Our starting design is a helical minibinder of 92 residues, and its target is a DUF721 domain-containing protein from Chloracidobacterium.

Here is the target: MEPLARLLPELIRLSNGQPEVLSAACCAAWALSVGDATLRASRAVALTDRTLTVAVQDARWKRQLEVLAPQILFRLNGLLRQPLVTRIHIIVDRKFVAAENRRPAPAALPPVTLPTELVESASVIRDEALRAQFLRLAAACFARDRLAEGS

And here is the binder: SIYSDKQLEAMLNAIIALMKSQIKQLKSGEISKKEFKEKFLPPLLKRILKALEEVAKSAKAKKKIAKVIIELIDEIAALLQEIKDILKQPNN

Predicted complex (target, then binder):
């Protein structure tokens, strides 16, 4: 089984160094490098000039994470497979940590025929409602997968 | 291992950032349609499918999918449609 973090070096390579992609990859590396308590109390903001800015909910978390920053930095760059981040800058911003990305409800997806392999993969999901949601998500991605065929 | 919703969200946002960057480069001509189809599209699709696989594993273990995860998957679908539309256009 391949860990999810293994996607990060490939996303960076495919980006050709585009800074918005590097920044998003570093924010994902934060989420994969820290423990659950830290992840609940923090939210990575952006990479700027090799400094990753991370918001935390209060000053106690800021002091704690400043002590742990070298260890976190080592894990971050390990997941990224390169030394993209040289410094972690911690700010206190409780609203940003608590914020939810609310988006409009997605439009109904058009019907699409799913390949048998995708349907069989979903069979491991016993809950009918959950399986239907997974198949809907896979159908959206599979409908786009045919882009490589050049039609 | 089962990833948290915040971890899955962060990974999906990274994929979205890449897709938006690639669409911008396709529109500007910085990447040709041929180069994109051959070098960038296959590994992009593999990463999307891997992320969906991890979402499915998390959903099975938790017996739910968070609304934010559904919204991010729908955004990826829309960006894939935009890529498809660009690749069908004659060269400008």
């Amino acid at each position: 089984m391949e860990p999810l973090a293994r996607l990060l070096p490939e996303l960076i390579r495919l980006s050709n160094g585009q800074p918005e992609v590097l920044s998003a990859a570093c924010c994902a590396a934060w989420a994969l490098s820290v423990g659950d308590a830290t992840l609940r109390a923090s939210r990575a903001v952006a990479l700027t000039d090799r400094t990753l800015t991370v918001a935390v909910q209060d000053a106690r978390w800021k002091r704690q994470l400043e002590v742990l920053a070298p260890q976190i930095l080592f894990r971050l760059n390990g997941l990224l497979r390169q030394p993209l981040v040289t410094r972690i800058h911690i700010i206190v911003d409780r609203k940003f940590v608590a914020a939810e990305n609310r988006r409009p409800a997605p439009a109904a997806l058009p019907p699409v025929t799913l390949p048998t392999e995708l349907v069989e993969s979903a069979s491991v999901i016993r809950d009918e409602a959950l399986r239907a949601q997974f198949l809907r998500l896979a159908a959206a991605c599979f409908a786009r997968d045919r882009l490589a065929e050049g039609s | 291992s089962i990833y948290s919703d915040k971890q899955l969200e962060a990974m999906l946002n990274a994929i979205i950032a890449l897709m938006k960057s690639q669409i911008k480069q396709l529109k500007s001509g910085e990447i040709s349609k041929k180069e994109f189809k051959e070098k960038f599209l296959p590994p992009l699709l593999k990463r999307i499918l891997k992320a969906l696989e991890e979402v499915a594993k998390s959903a099975k273990a938790k017996k739910k999918i968070a609304k934010v995860i559904i919204e991010l998957i729908d955004e990826i679908a829309a960006l894939l449609q935009e890529i498809k539309d660009i690749l069908k256009q004659p060269n400008n």

Every structure and outcome we discuss is computed, and none has been measured in the laboratory.

The binder's first helix lies along a largely hydrophobic surface, where its Met11, Ile15 and Leu18 meet a run of target leucines: Leu4, Leu7, Leu8, Leu11 and Leu14. Nearby, binder Tyr3, Lys6 and Gln7 form hydrogen bonds to the target's backbone. The second helix sets Phe40 against target Leu14 and pairs Arg47 with target Glu10, while the third reaches target residues such as Arg103 and Leu137. Each variant is made from the best design so far and compared with it.

## Variant 1: positions 52 and 75

We begin with lysine in place of Leu52, which rests on target Cys141, and phenylalanine in place of Glu75, which forms a salt bridge with target Arg103. Predicted affinity is essentially unchanged, so the starting design stays.

The binder shifts, Lys52 pairs with target Asp145, and Phe75 finds no steady partner. One salt bridge may simply be standing in for another.

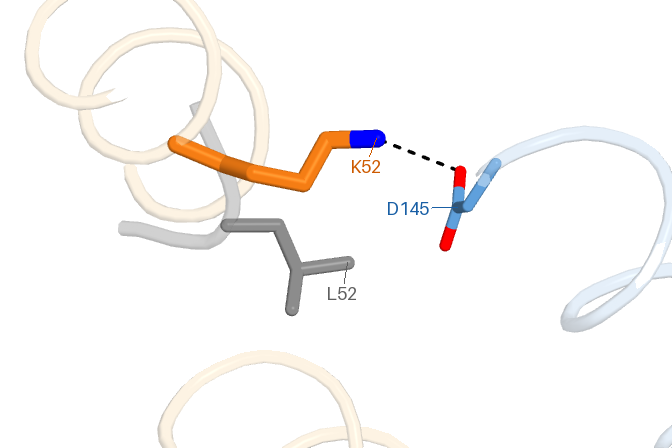
Lysine (orange) in place of Leu52 (gray) beside target Asp145 (blue), with the old binder laid onto the new pose. The close-ups each come from a single predicted structure, whose polar contacts are dashed; the text follows the consensus of the predictions, so the two can differ.

## Variant 2: position 51

Now consider phenylalanine in place of Ala51, which only grazes target Leu4 and Leu7. This is expected to hurt, and it is not kept.

The ring does reach target Leu4, but binder Lys50 loses its hydrogen bond to the backbone of target Glu2, and binder Arg47 leaves target Leu11. The added bulk probably unsettles its neighbours.

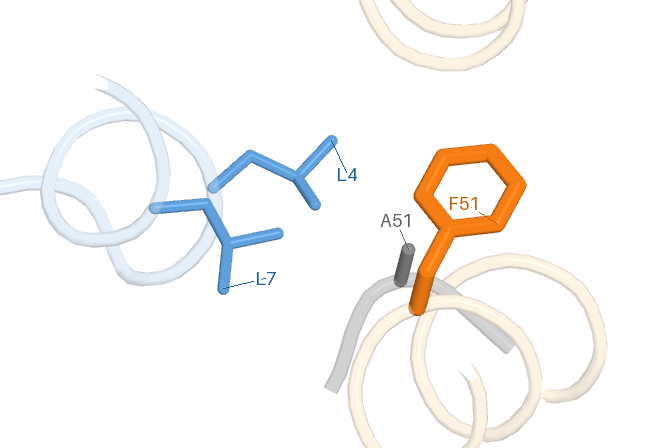
Phenylalanine in place of Ala51, with target Leu4 and Leu7.

## Variant 3: positions 40 and 84

Here we have lysine in place of Phe40, which lies against target Leu14, and glutamate in place of Lys84, which has no stable contact. The result is a much poorer predicted binder, and both are dropped.

Lys40 forms a hydrogen bond to target Asn16, and Glu84 a salt bridge with target Arg144. These polar gains may not repay the loss of hydrophobic cover on target Leu14, though we cannot separate the two substitutions.

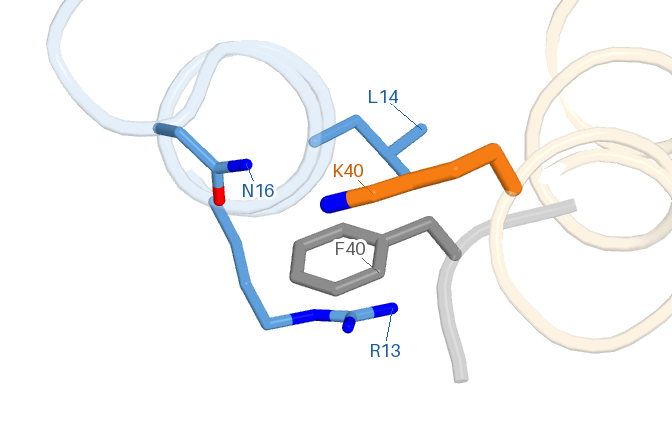
Lysine in place of Phe40, with target Arg13, Leu14 and Asn16.

## Variant 4: positions 14 and 56

Next come methionine in place of Ala14, which sits on target Ala24, and glutamate in place of Ala56, which brushes target Phe134. Predicted affinity increases greatly, and this becomes the best design so far.

In a shifted pose, Met14 reaches target Leu8, Leu11, Ala24 and Ala25, while Glu56 rests on target Ala140. A long, flexible, nonpolar side chain plausibly fills space that alanine leaves empty at position 14. Still, the substitutions arrive together, so the credit belongs to the pair.

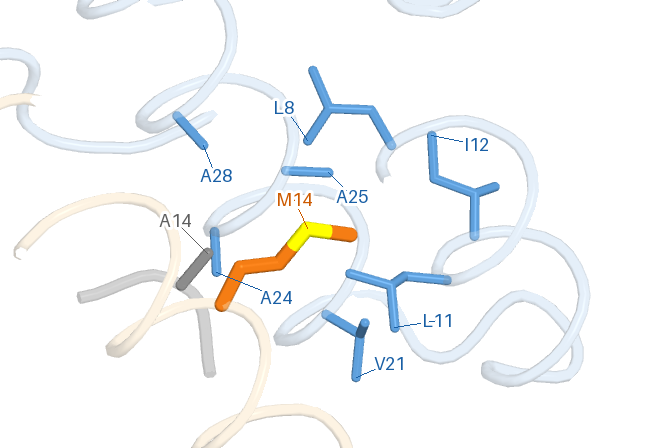
Methionine in place of Ala14, among target residues including Leu8, Leu11, Ala24 and Ala25.

## Variant 5: position 40

What about tryptophan in place of Phe40, which now contacts target Leu14 and Asn16? By the score this is far inferior, so phenylalanine stays.

Tryptophan keeps the contact with target Leu14 but gives up Asn16. Being aromatic seems insufficient here, and the smaller ring may fit this edge of the target more closely.

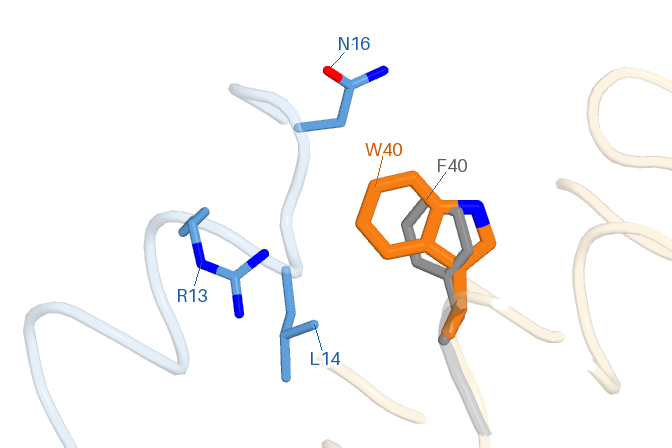
Tryptophan in place of Phe40, with target Arg13, Leu14 and Asn16.

## Variant 6: position 65

In a binder loop we have phenylalanine in place of Ile65, which lightly touches target Cys141. This is expected to make little difference, and it is not carried forward.

The pose moves and the ring settles against target Asp127. A charged partner probably offers a hydrophobic ring little reward.

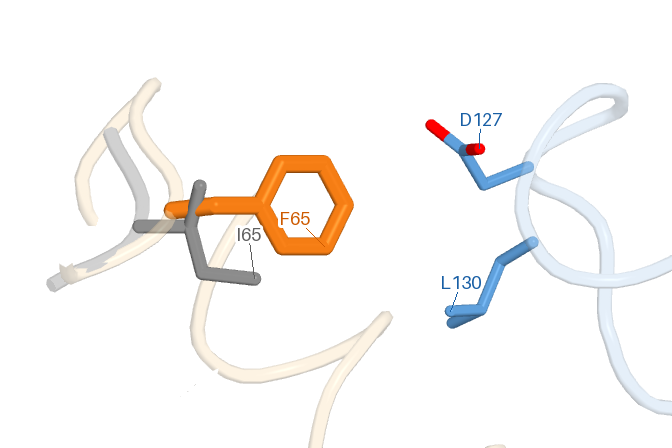
Phenylalanine in place of Ile65, with target Asp127 and Leu130 and the old binder laid onto the new pose.

## Variant 7: position 59

Toward the end of the second helix comes tryptophan in place of Ala59, which makes no steady contact with the target. Predicted affinity decreases sharply, and alanine remains.

The binder shifts, yet tryptophan only skims target Arg146. Accommodating the large ring may disturb the fit, but the contacts do not explain a loss this large.

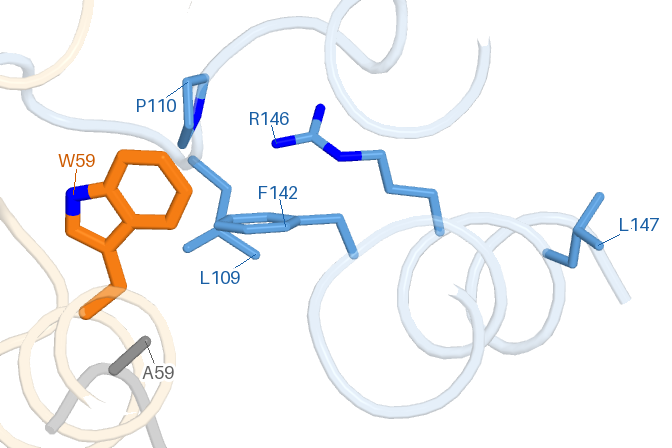
Tryptophan in place of Ala59, with target residues including Phe142, Arg146 and Leu147.

## Variant 8: position 49

Now take phenylalanine in place of Leu49, which nestles against target Gln133, Phe134 and Leu137. This is expected to hurt a great deal, and it is set aside.

Although larger, phenylalanine makes only glancing contact with those three residues and target Ile125. The likely issue is shape, with branched leucine fitting against this helix where a flat, rigid ring cannot.

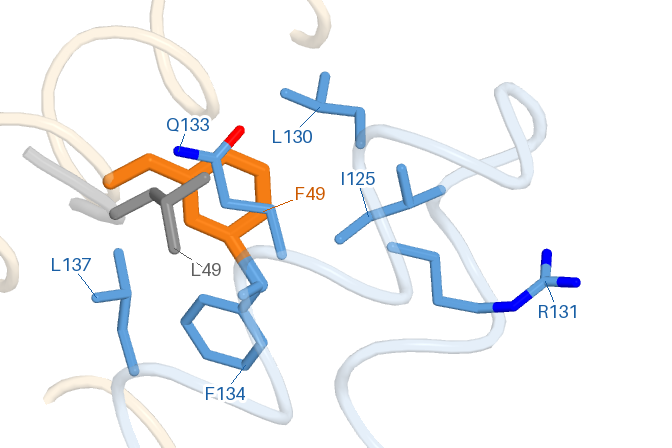
Phenylalanine in place of Leu49, with target residues including Ile125, Gln133, Phe134 and Leu137.

## Variant 9: positions 39 and 84

This variant has arginine in place of Lys39, which grazes target Leu14, and arginine in place of Lys84, which now forms a hydrogen bond to the backbone of target Glu120. It is a far poorer predicted binder, so both lysines stay.

Arg39 still hardly reaches the target. Arg84 keeps the backbone bond, adding a salt bridge with target Glu120 and a hydrogen bond to target Ser123. Binder Phe40 does lose target Asn16, but the contacts offer no clear explanation. Notice that extra polar bonds are no guarantee of a better prediction.

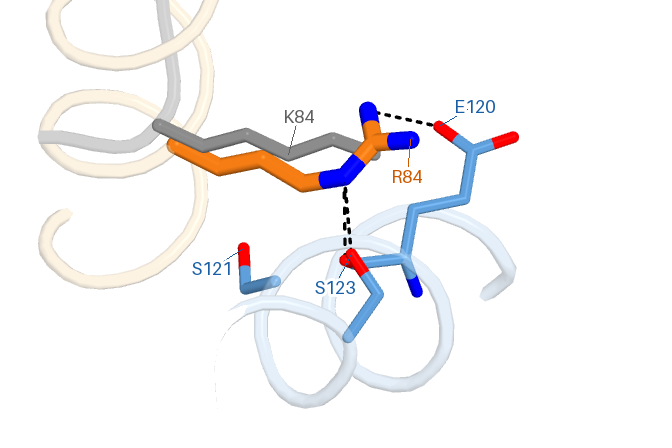
Arginine in place of Lys84, with target Glu120, Ser121 and Ser123.

## Variant 10: position 21

Back on the first helix, we have asparagine in place of Ser21, which sits just within reach of target Gln18, Glu20 and Val21. The variant is far inferior by the score and is dropped.

The prediction cannot place this binder with confidence, so we have no reliable new contacts to read. There may be room only for a small side chain, but that is a guess.

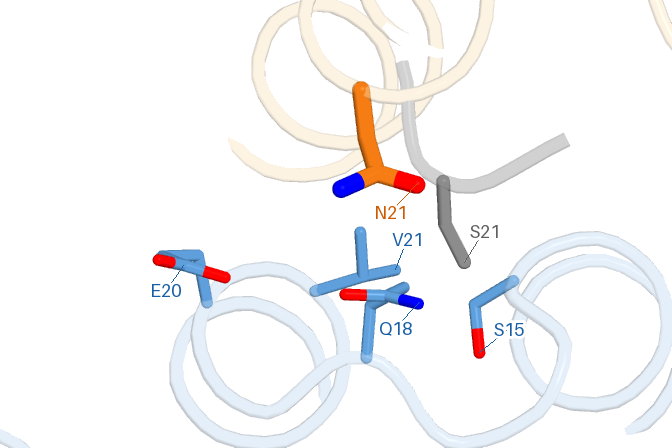
Asparagine in place of Ser21, with target Ser15, Gln18, Glu20 and Val21.

## Variant 11: positions 39 and 56

Here the pair is serine in place of Lys39, which brushes target Leu14, and leucine in place of Glu56, which rests on target Ala140. We see a large decrease in predicted affinity, and neither is kept.

Ser39 remains a marginal contact, while Leu56 leaves target Ala140 and just grazes Leu137. The binder moves, and its Met11, Phe40 and Pro43 each lose a contact. That rearrangement may be the cost, and either substitution could cause it.

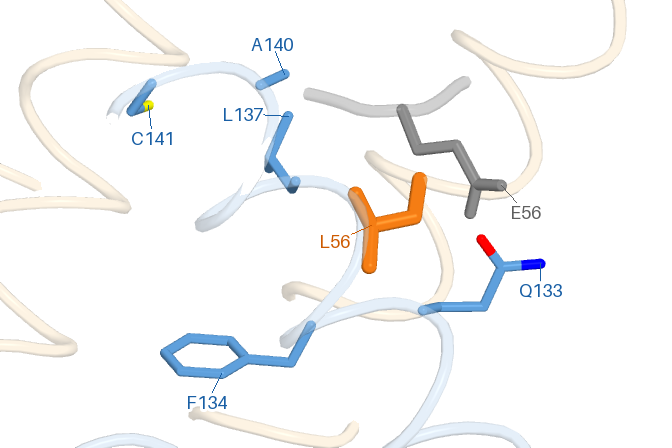
Leucine in place of Glu56, with target residues including Leu137 and Ala140.

## Variant 12: positions 65 and 81

Next are valine in place of Ile65, in faint contact with target Cys141, and asparagine in place of Gln81, in faint contact with target Glu120 and Ser121. Together they are expected to hurt, so the best design so far stands.

Neither shorter side chain holds a steady contact, although binder Glu75 regains its salt bridge with target Arg103. Lost reach may matter at one position or both.

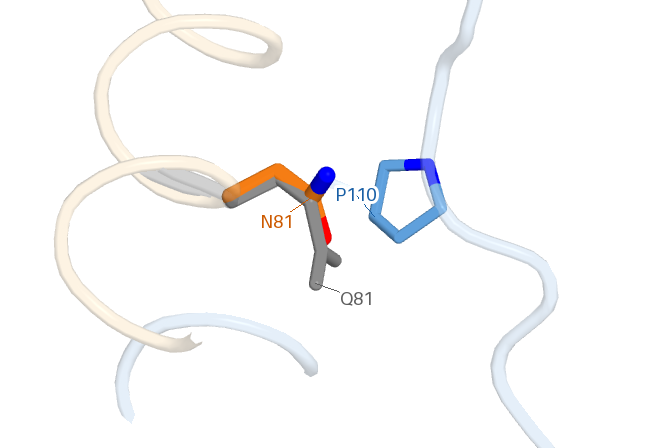
Asparagine in place of Gln81, with target Pro110 and the old binder laid onto the new pose.

## Variant 13: positions 18 and 45

Consider valine in place of Leu18, which contacts target Leu11, Leu14, Ser15 and Val21, along with phenylalanine in place of Leu45, which now lies on target Ile125. By the score this is about level, and neither carries forward.

Val18 keeps all its partners except target Leu14, and Phe45 meets target Phe134. Both sites may tolerate another hydrophobic shape, or a gain may be cancelling a loss.

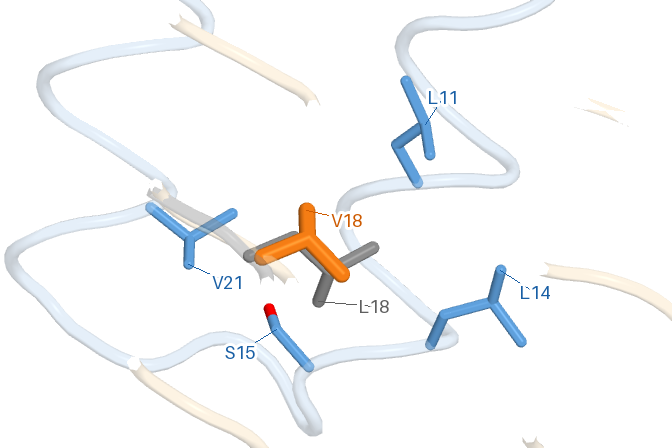
Valine in place of Leu18, with target Leu11, Leu14, Ser15 and Val21 and the old binder laid onto the new pose.

## Variant 14: position 54

On the second helix we have phenylalanine in place of Glu54, which only skims target Met1, Glu2 and Leu4. This is a better predicted binder, and it becomes the best design so far.

The ring lies against target Pro3 and Leu4. Their nonpolar surfaces probably suit it better than a carboxylate, which also sits near the negative charge of target Glu2. The gain comes even though binder Lys50 loses its hydrogen bond to that residue's backbone.

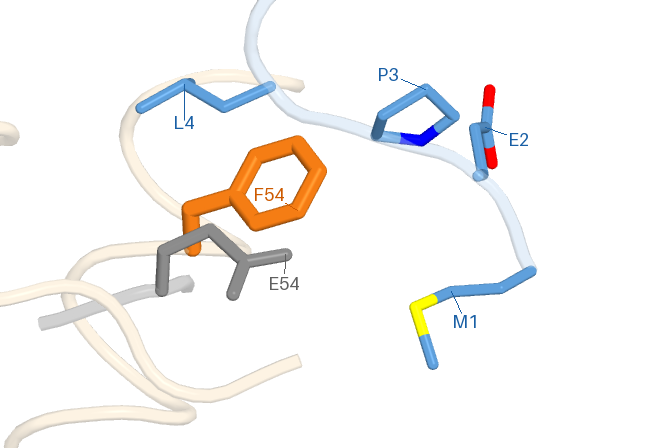
Phenylalanine in place of Glu54, with target Met1, Glu2, Pro3 and Leu4.

## Variant 15: position 77

On the third helix comes methionine in place of Ala77, which lightly touches target Ser121. Predicted affinity holds about steady, so alanine stays.

Methionine reaches target Leu118 and Phe142. These look like suitable hydrophobic partners, and the contacts do not tell us why no benefit follows.

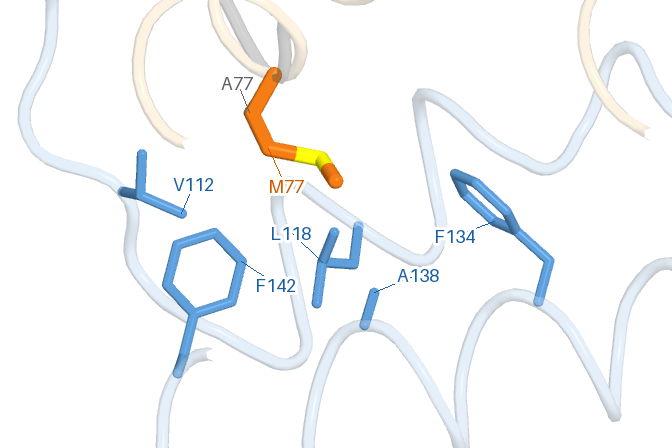
Methionine in place of Ala77, with target residues including Leu118 and Phe142 and the old binder laid onto the new pose.

## Variant 16: position 10

Now take leucine in place of Ala10, which sits against target Ala28. Predicted affinity decreases steeply, and the substitution is dropped.

Leucine still meets target Ala28, but binder Lys6 loses its hydrogen bond to the backbone of target Leu39, and binder Gln7 loses contact with the same residue. A hydrogen bond from binder Gln25 to target Asn16 also goes. The larger side chain probably props the first helix away from the surface.

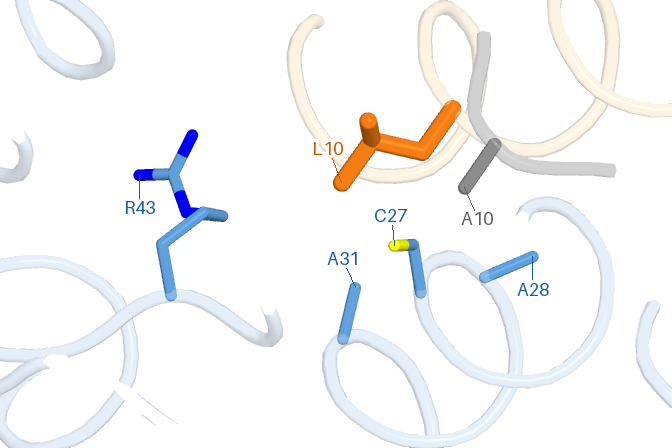
Leucine in place of Ala10, with target Cys27, Ala28, Ala31 and Arg43.

## What the predictions favor

The best design overall has methionine in place of Ala14, phenylalanine in place of Glu54 and glutamate in place of Ala56. It is a far better predicted binder than the start, and its interface is modelled with confidence.

Here is its sequence: SIYSDKQLEAMLNMIIALMKSQIKQLKSGEISKKEFKEKFLPPLLKRILKALEFVEKSAKAKKKIAKVIIELIDEIAALLQEIKDILKQPNN

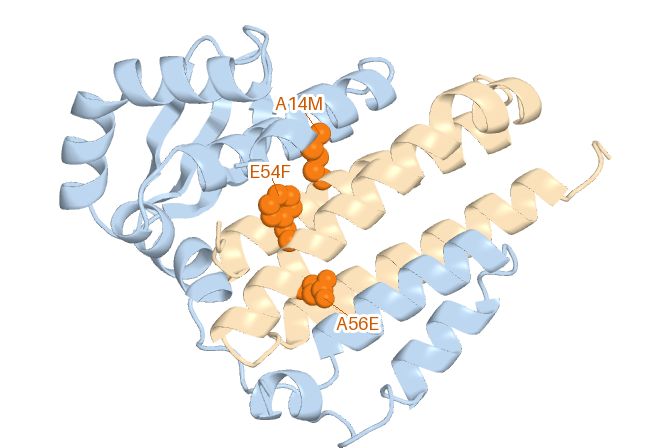
The whole final complex, with the target pale blue, the binder pale orange and the side chains that differ from the start as orange spheres.

So what does this target want? The predictions favor a hydrophobic face on the binder's first helix, with Met11, Met14, Ile15 and Leu18 covering the target's leucines. Around it, binder Tyr3, Lys6 and Gln7 supply hydrogen bonds and Arg47 a salt bridge, though none of those four is varied here. On the second helix, the predictions favor phenylalanine at 40 against target Leu14, leucine at 49 against target Gln133 and Leu137, and phenylalanine at 54 over target Pro3 and Leu4. Binder Glu56 is favored together with Met14, and their separate shares remain unknown.

The same predictions argue against extra bulk at binder positions 10, 51 and 59, against tryptophan at 40 or phenylalanine at 49, and, less certainly, against enlarging Ser21. New contacts from the binder's loop at 65 or its third helix bring no clear reward in these variants. Above all, the predictions favor side chains that reach nonpolar surface near the start of the target's chain while leaving the first helix closely seated.